Side chains at the interface of a minibinder and 3-dehydroquinate dehydratase

A phenylalanine projects from a helix of our target, bacterial 3-dehydroquinate dehydratase, and meets three strands of a 63-residue minibinder. Nothing here is measured; every structure and outcome is a computed prediction.

Target sequence: MAAPILILNGPNLNTLGIRQPEVYGSETLDDVVELCRVTAARFGREIVAFQSNSEGALIDRIHRARGAESGIVINPGGLTHTSVALRDALVIPEVPIVEVHISNVHAREGFRHHSYISGIATAVIAGMGVAGYAAAVEFLATRTS

Starting binder: MIRYIVYMMEDGKYIIHALLDTFEEALKEAKKFRKEYNEDIYVMQISSDDPKSDKEVARIKAN

The two are predicted to dock like this:
Amino acid sequence: MAAPILILNGPNLNTLGIRQPEVYGSETLDDVVELCRVTAARFGREIVAFQSNSEGALIDRIHRARGAESGIVINPGGLTHTSVALRDALVIPEVPIVEVHISNVHAREGFRHHSYISGIATAVIAGMGVAGYAAAVEFLATRTS
Amino acid sequence: MIRYIVYMMEDGKYIIHALLDTFEEALKEAKKFRKEYNEDIYVMQISSDDPKSDKEVARIKAN
Repeated sequence: MAAPILILNGPNLNTLGIRQPEVYGSETLDDVVELCRVTAARFGREIVAFQSNSEGALIDRIHRARGAESGIVINPGGLTHTSVALRDALVIPEVPIVEVHISNVHAREGFRHHSYISGIATAVIAGMGVAGYAAAVEFLATRTS
Repeated sequence: MIRYIVYMMEDGKYIIHALLDTFEEALKEAKKFRKEYNEDIYVMQISSDDPKSDKEVARIKAN
């Protein structure tokens, strides 16, 4: 049996479904986690989910993924644009990383949008709404054992 | 269950545009995505019944 897939959500994602549903949709974080669980189960896989508004808590959780989870799906929230420390942490588990954004950050902000995470990610998904998490899980499930 | 991922490659990483239920939908999205980017656009088939069988099933070439 393959190790579980880790689903990480950064700052403010605990408010998903409440703020700006016209941009981020009406689905809550619990809906996202259930979508990931159901999706992974189709591939005989399990997931572990973690959300924090704290950069340090996210980093500590990532460290524990080494030897535990077989892949990471991460929506880093605003840390996408600010956190070299998060980027550096994500390489430590030595597993594939899929970076997910619910909205198309490029279209919203118009240009030269740069993610500190994309340089170390195996795949990047933006602008698919919450379905991006399902796509990330499916991508990892076919590529990890 | 079979699904289709539409993507391009950039610096060794997948840039995933869409996840669709049919090849026809995926090809349509791939053509649309190709108009936005001058890059090869790929369609990969994935299967939950045979997870190690994923394969490229279409490619729309850049100019």

That target residue, Phe139, is surrounded by binder Ile5, Tyr14, Ile16 and Met44. Beside it, the binder's second strand pairs with a target strand through backbone hydrogen bonds. Each trial makes replacements in the incumbent, the best binder so far, beginning with the starting design.

Trial 1. Could p.Ile16Trp boost binding to the target? Prediction: no, it likely reduces binding sharply. On the second strand, binder Ile16 makes a backbone hydrogen bond with target Val124 and nestles against Ile125 and Phe139. With tryptophan, no reliable complex emerges, perhaps because its large rings cannot fit between target strand and helix.

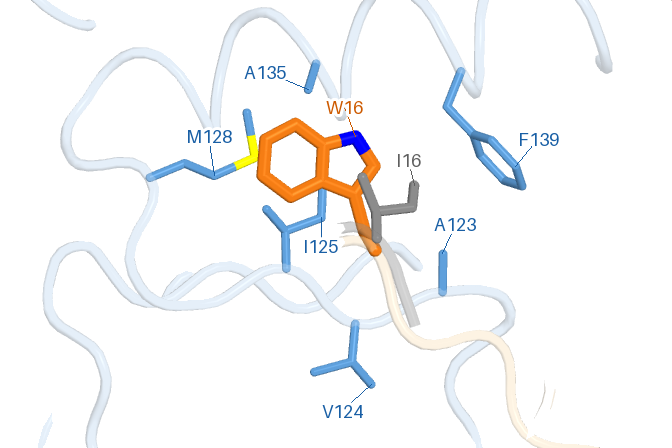
Binder p.Ile16Trp is overlaid on the earlier pose, with the old side chain gray, the new orange, and target residues including Ile125 and Phe139 blue. Dashes in these pictures mark polar contacts in a single prediction; the text follows the consensus of the predictions, so the two can differ.

Trial 2. Relative to the incumbent, would p.Arg3Tyr + p.Ile5Val raise or lower binding? Prediction: lower it greatly. On the first strand, binder Arg3 forms a salt bridge with target Glu138, near the like-charged Arg42, while binder Ile5 touches target Phe139. The variant cannot be placed with confidence. Lost charge, added aromatic bulk or reduced packing could each contribute.

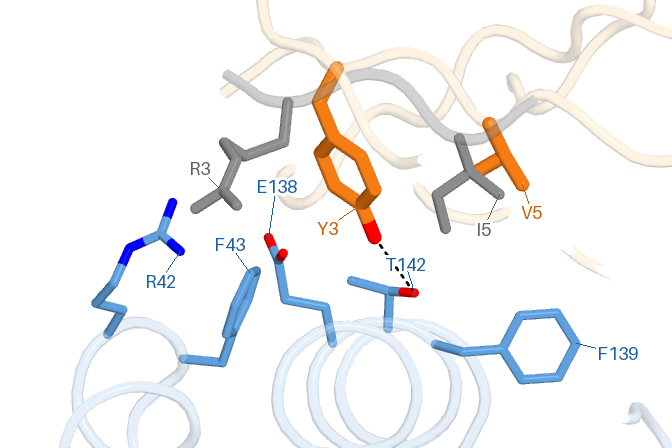
Binder p.Arg3Tyr + p.Ile5Val appears with target Arg42, Glu138 and Phe139.

Trial 3. Would dropping p.Arg3Ser + p.Met44Ala mean missing a better binder? Prediction: no, it binds about the same, so the incumbent stays. Binder Ser3 trades the salt bridge for a hydrogen bond to target Glu138, and third-strand Ala44 loses methionine's contact with target Phe139. Binder Ile46 gains target Phe43, while binder Ser48 leaves target Arg42. Neither original side chain seems indispensable, though opposing effects could cancel.

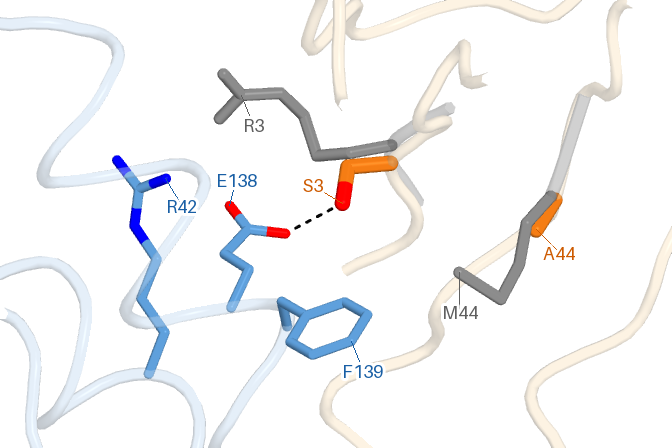
Binder p.Arg3Ser + p.Met44Ala appears with target Arg42, Glu138 and Phe139.

Trial 4. If p.Ile5Val + p.Leu19Met were made, would binding suffer? Prediction: no, it would hold roughly steady, and the incumbent stays. Binder Val5 no longer reaches target Phe139, while second-strand Met19 preserves leucine's contacts with target Ala135 and Glu138. Binder Ser48 again leaves target Arg42. Methionine, flexible and nonpolar, plausibly stands in for leucine.

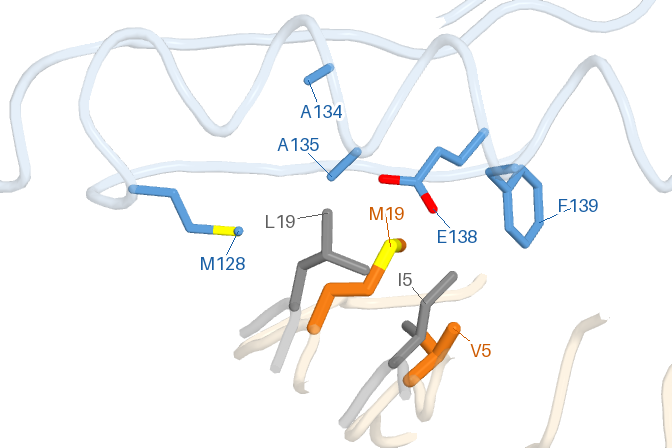
Binder p.Ile5Val + p.Leu19Met appears with target Ala135, Glu138 and Phe139.

Trial 5. What does p.Ile16Met do to complex formation? Prediction: the complex is strongly disfavoured. Isoleucine's fit against target Ile125 and Phe139 gives way to an uncertain arrangement. Hydrophobicity alone seems insufficient here; isoleucine's branch near the backbone may both support the strand and suit the space.

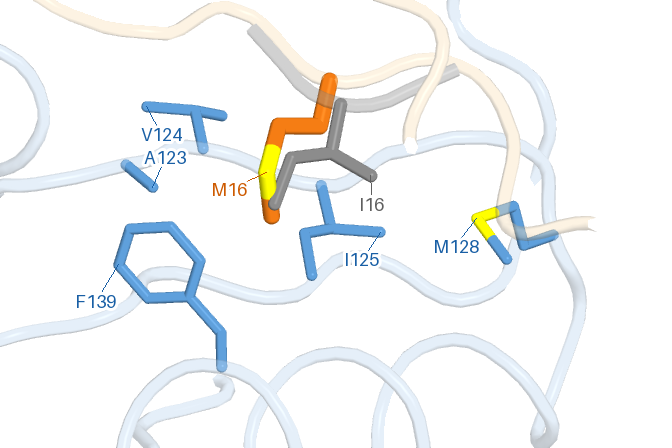
Binder p.Ile16Met appears with target Val124, Ile125 and Phe139.

Trial 6. How would p.Tyr14Met change the interaction? Prediction: it would weaken it. Binder Tyr14 pairs its backbone with target Thr122 and Val124, rests against Ala123, Phe139 and Arg143, and hydrogen-bonds to that arginine. The variant's placement is doubtful, possibly because methionine offers neither a flat ring nor a hydroxyl.

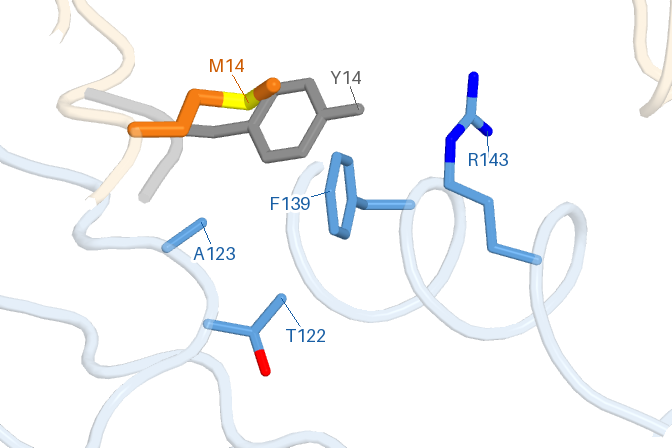
Binder p.Tyr14Met appears with target Thr122, Ala123, Phe139 and Arg143.

Trial 7. Could p.Ile15Val + p.Ala18Leu boost binding? Prediction: no, it likely reduces binding severely. On the pairing strand, binder Ile15 lies against target Val124, and binder Ala18 just grazes target Met128. The variant finds no dependable position. Valine may cover too little, or leucine may crowd the target; this trial cannot separate them.

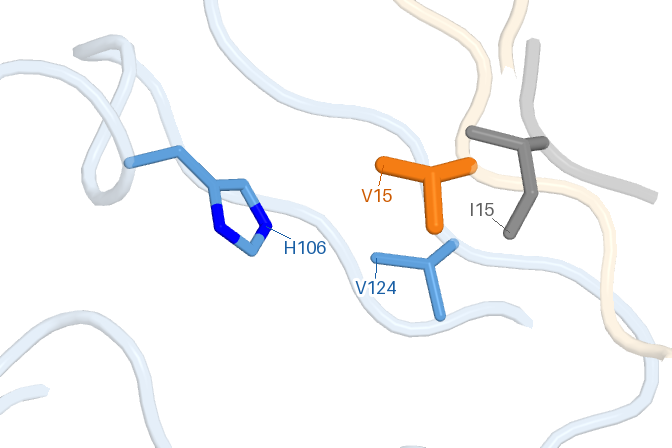
Binder p.Ile15Val appears with target His106 and Val124.

Trial 8. Relative to the incumbent, would p.Ile16Lys raise or lower binding? Prediction: lower it greatly. No convincing complex remains. Lysine would bring a charge into isoleucine's nonpolar seat beside target Ile125 and Phe139. Since uncharged tryptophan and methionine also fare badly, shape probably matters as well.

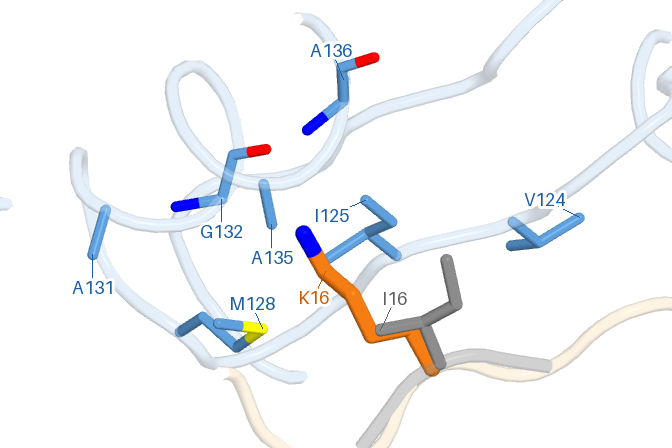
Binder p.Ile16Lys is overlaid on the earlier pose, with target Ile125, Met128 and Ala135.

Trial 9. Would dropping p.Arg3Tyr + p.Leu19Gly mean missing a better binder? Prediction: no, binding declines steeply. The pair removes the binder's salt bridge to target Glu138 and the leucine covering target Ala135 and Glu138, leaving the complex ill-defined. Glycine may also loosen the strand, but Tyr3 features in trial 2's loss too, so neither takes sole blame.

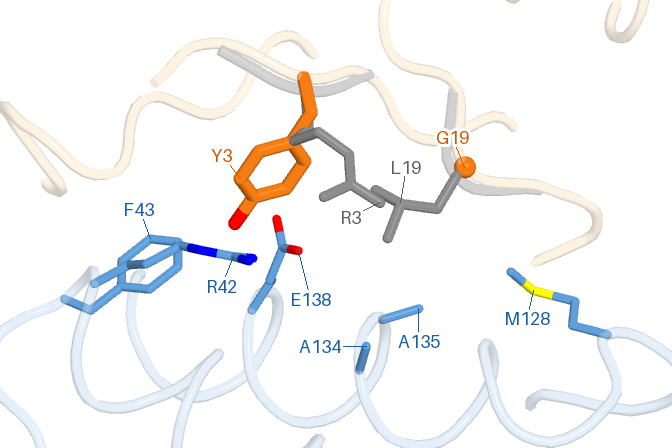
Binder p.Arg3Tyr + p.Leu19Gly is overlaid on the earlier pose, with target Arg42, Ala135 and Glu138.

Trial 10. If p.Lys13His + p.Ser48Lys were made, would binding suffer? Prediction: yes, badly. The binder's second-strand Lys13 touches target Ser118, and its loop residue Ser48 touches target Arg42 and Phe43. The new contacts cannot be trusted. Lysine near target Arg42 might be repelled, or histidine might fit poorly beside Ser118.

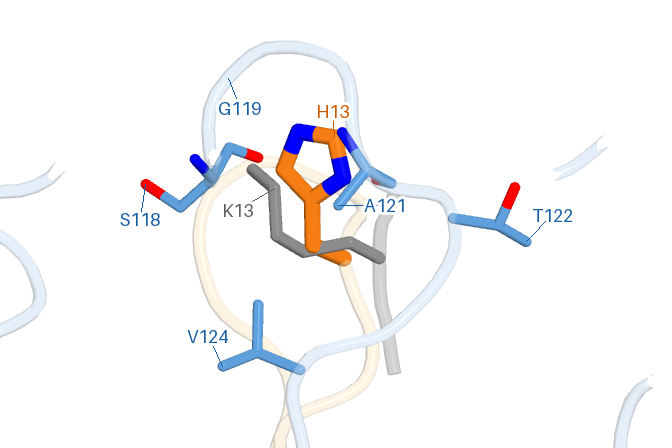
Binder p.Lys13His appears with target Ser118, Ala121 and Thr122.

Trial 11. What does p.Ile5Tyr + p.Leu19Ile do to complex formation? Prediction: the complex is strongly disfavoured. Binder Ile5 meets target Phe139, and binder Leu19 meets Ala135 and Glu138 on the same target helix. With both replaced, no clear binding arrangement survives. A bulky ring or a shifted branch could disturb that fit.

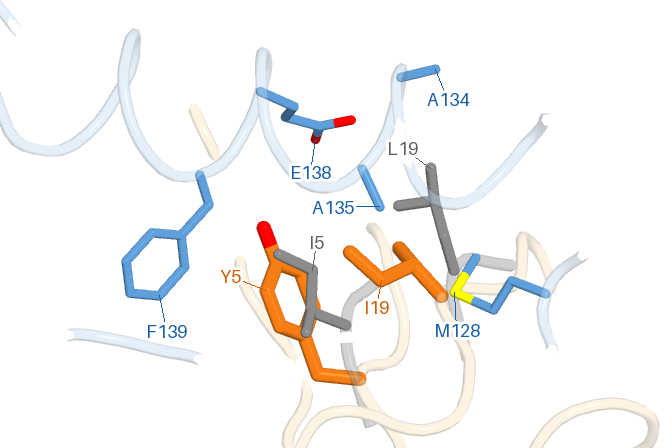
Binder p.Ile5Tyr + p.Leu19Ile appears with target Ala135, Glu138 and Phe139.

Trial 12. How would p.Lys31Glu + p.Ile46Val change the interaction? Prediction: it would strengthen it, and both replacements enter the incumbent. Position 31, on the binder's helix, makes no lasting target contact either way. Third-strand Val46 keeps isoleucine's contact with target Thr142 but gives up Glu138, and binder Tyr14 stops leaning on target Arg143. These contacts do not explain the gain or say which replacement supplies it.

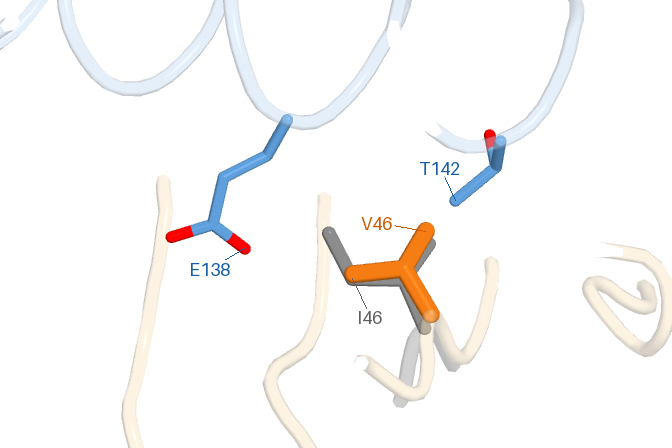
Binder p.Ile46Val appears with target Glu138 and Thr142.

Trial 13. Could p.Met1Gly + p.Leu19Ala boost binding? Prediction: no, it likely reduces binding. At the binder's tip, Gly1 loses methionine's contact with target Arg42. Binder Ala19 only brushes target Met128, Ala135 and Glu138, whereas leucine sits against the latter two. Binder Ser48 and Pro51 also part from target Arg42 and Phe43, respectively. Thinner coverage of the target helices is a plausible cause.

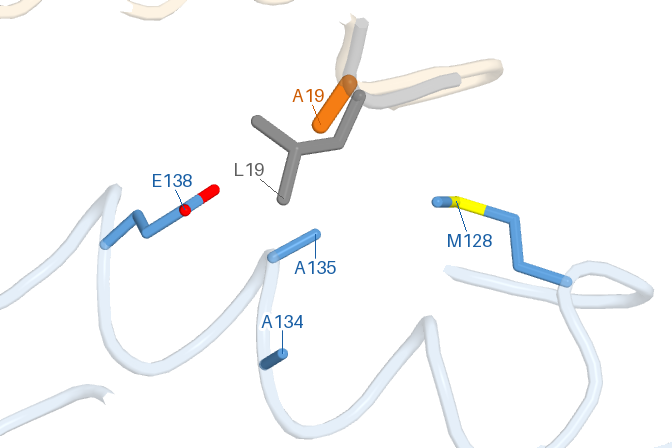
Binder p.Leu19Ala appears with target Met128, Ala134, Ala135 and Glu138.

Trial 14. Relative to the incumbent, would p.Asp54Ala raise or lower binding? Prediction: raise it greatly, so it is carried forward. In the incumbent, binder loop residue Asp54 touches and hydrogen-bonds to target Thr142 and forms a salt bridge with Arg143. Alanine keeps only the packing against Thr142. Losing those bonds hardly explains a gain, but perhaps they never repay the cost of stripping water from aspartate.

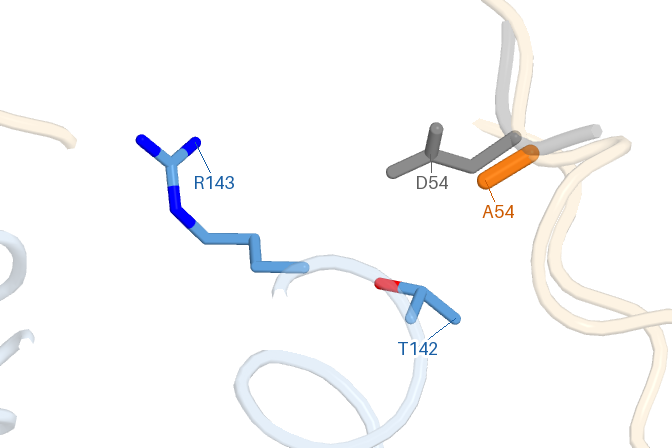
Binder p.Asp54Ala appears with target Thr142 and Arg143.

Trial 15. Would dropping p.Leu20Ala + p.Ile41His mean missing a better binder? Prediction: yes, it binds better, and both replacements are kept. These positions, on the binder's second and third strands, have no persistent target contact before or after. The interface offers no explanation, although either replacement might subtly reshape the binder's sheet.

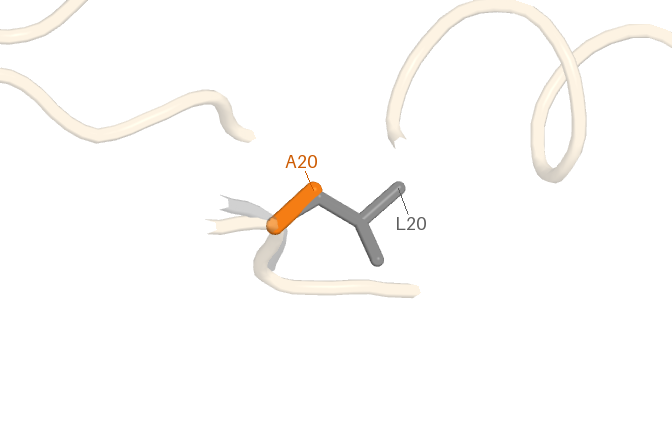
Binder p.Leu20Ala appears with no target residue close enough to draw.

Trial 16. If p.Ile5Val were made, would binding suffer? Prediction: yes, severely. Binder Ile5 now contacts target Glu138 as well as Phe139, and removing one methyl group leaves the binder's placement unresolved. Yet trial 4 tolerates valine alongside Met19 in the starting design. Its cost therefore seems to depend on the rest of the binder.

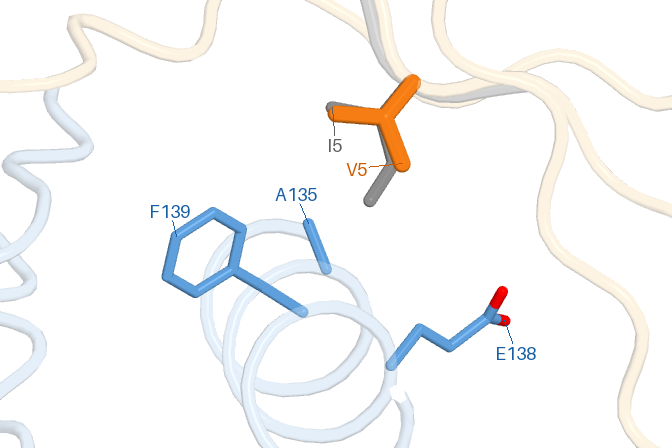
Binder p.Ile5Val appears with target Ala135, Glu138 and Phe139.

The best design overall comes from trial 15 and carries p.Leu20Ala + p.Lys31Glu + p.Ile41His + p.Ile46Val + p.Asp54Ala. It is predicted to bind far better than the start, with a confidently modelled interface.

Final binder: MIRYIVYMMEDGKYIIHALADTFEEALKEAEKFRKEYNEDHYVMQVSSDDPKSAKEVARIKAN

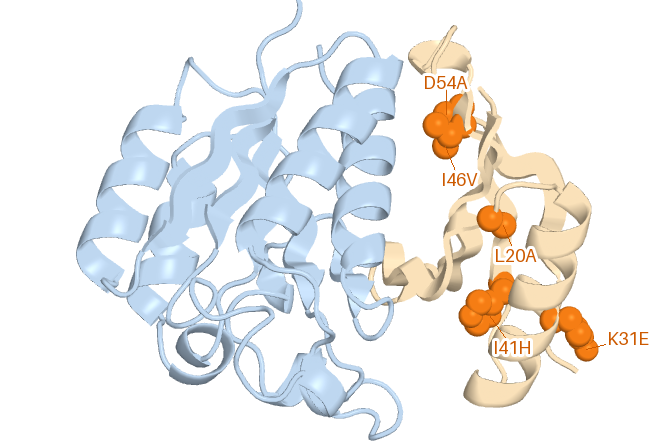
The final complex shows the target in pale blue and the binder in pale orange, with side chains that differ from the start as orange spheres.

What, then, does this target want? The predictions favor a binder strand paired with target Thr122 and Val124, carrying aromatic Tyr14 and branched, nonpolar Ile16 against target Phe139. They favor isoleucine at binder position 5 beside that ring, and a leucine-sized nonpolar side chain at position 19 over target Ala135 and Glu138.

Around this core, they favor small, uncharged binder Ala54 against target Thr142, the one gain traced to a single replacement, and accommodate binder Val46 against target Phe43 and Thr142. The final model has salt bridges from binder Arg3 and Glu10 to target Glu138 and Arg112, respectively, but the first seems replaceable in the starting design and the second is untested.

The predictions argue against tryptophan, methionine or lysine at binder position 16, methionine at 14, aspartate at 54 and, in the final design, valine at 5. Tyrosine at 3 or 5, very small residues at 19 and lysine at 48 also look unpromising, though each is tried only alongside another replacement.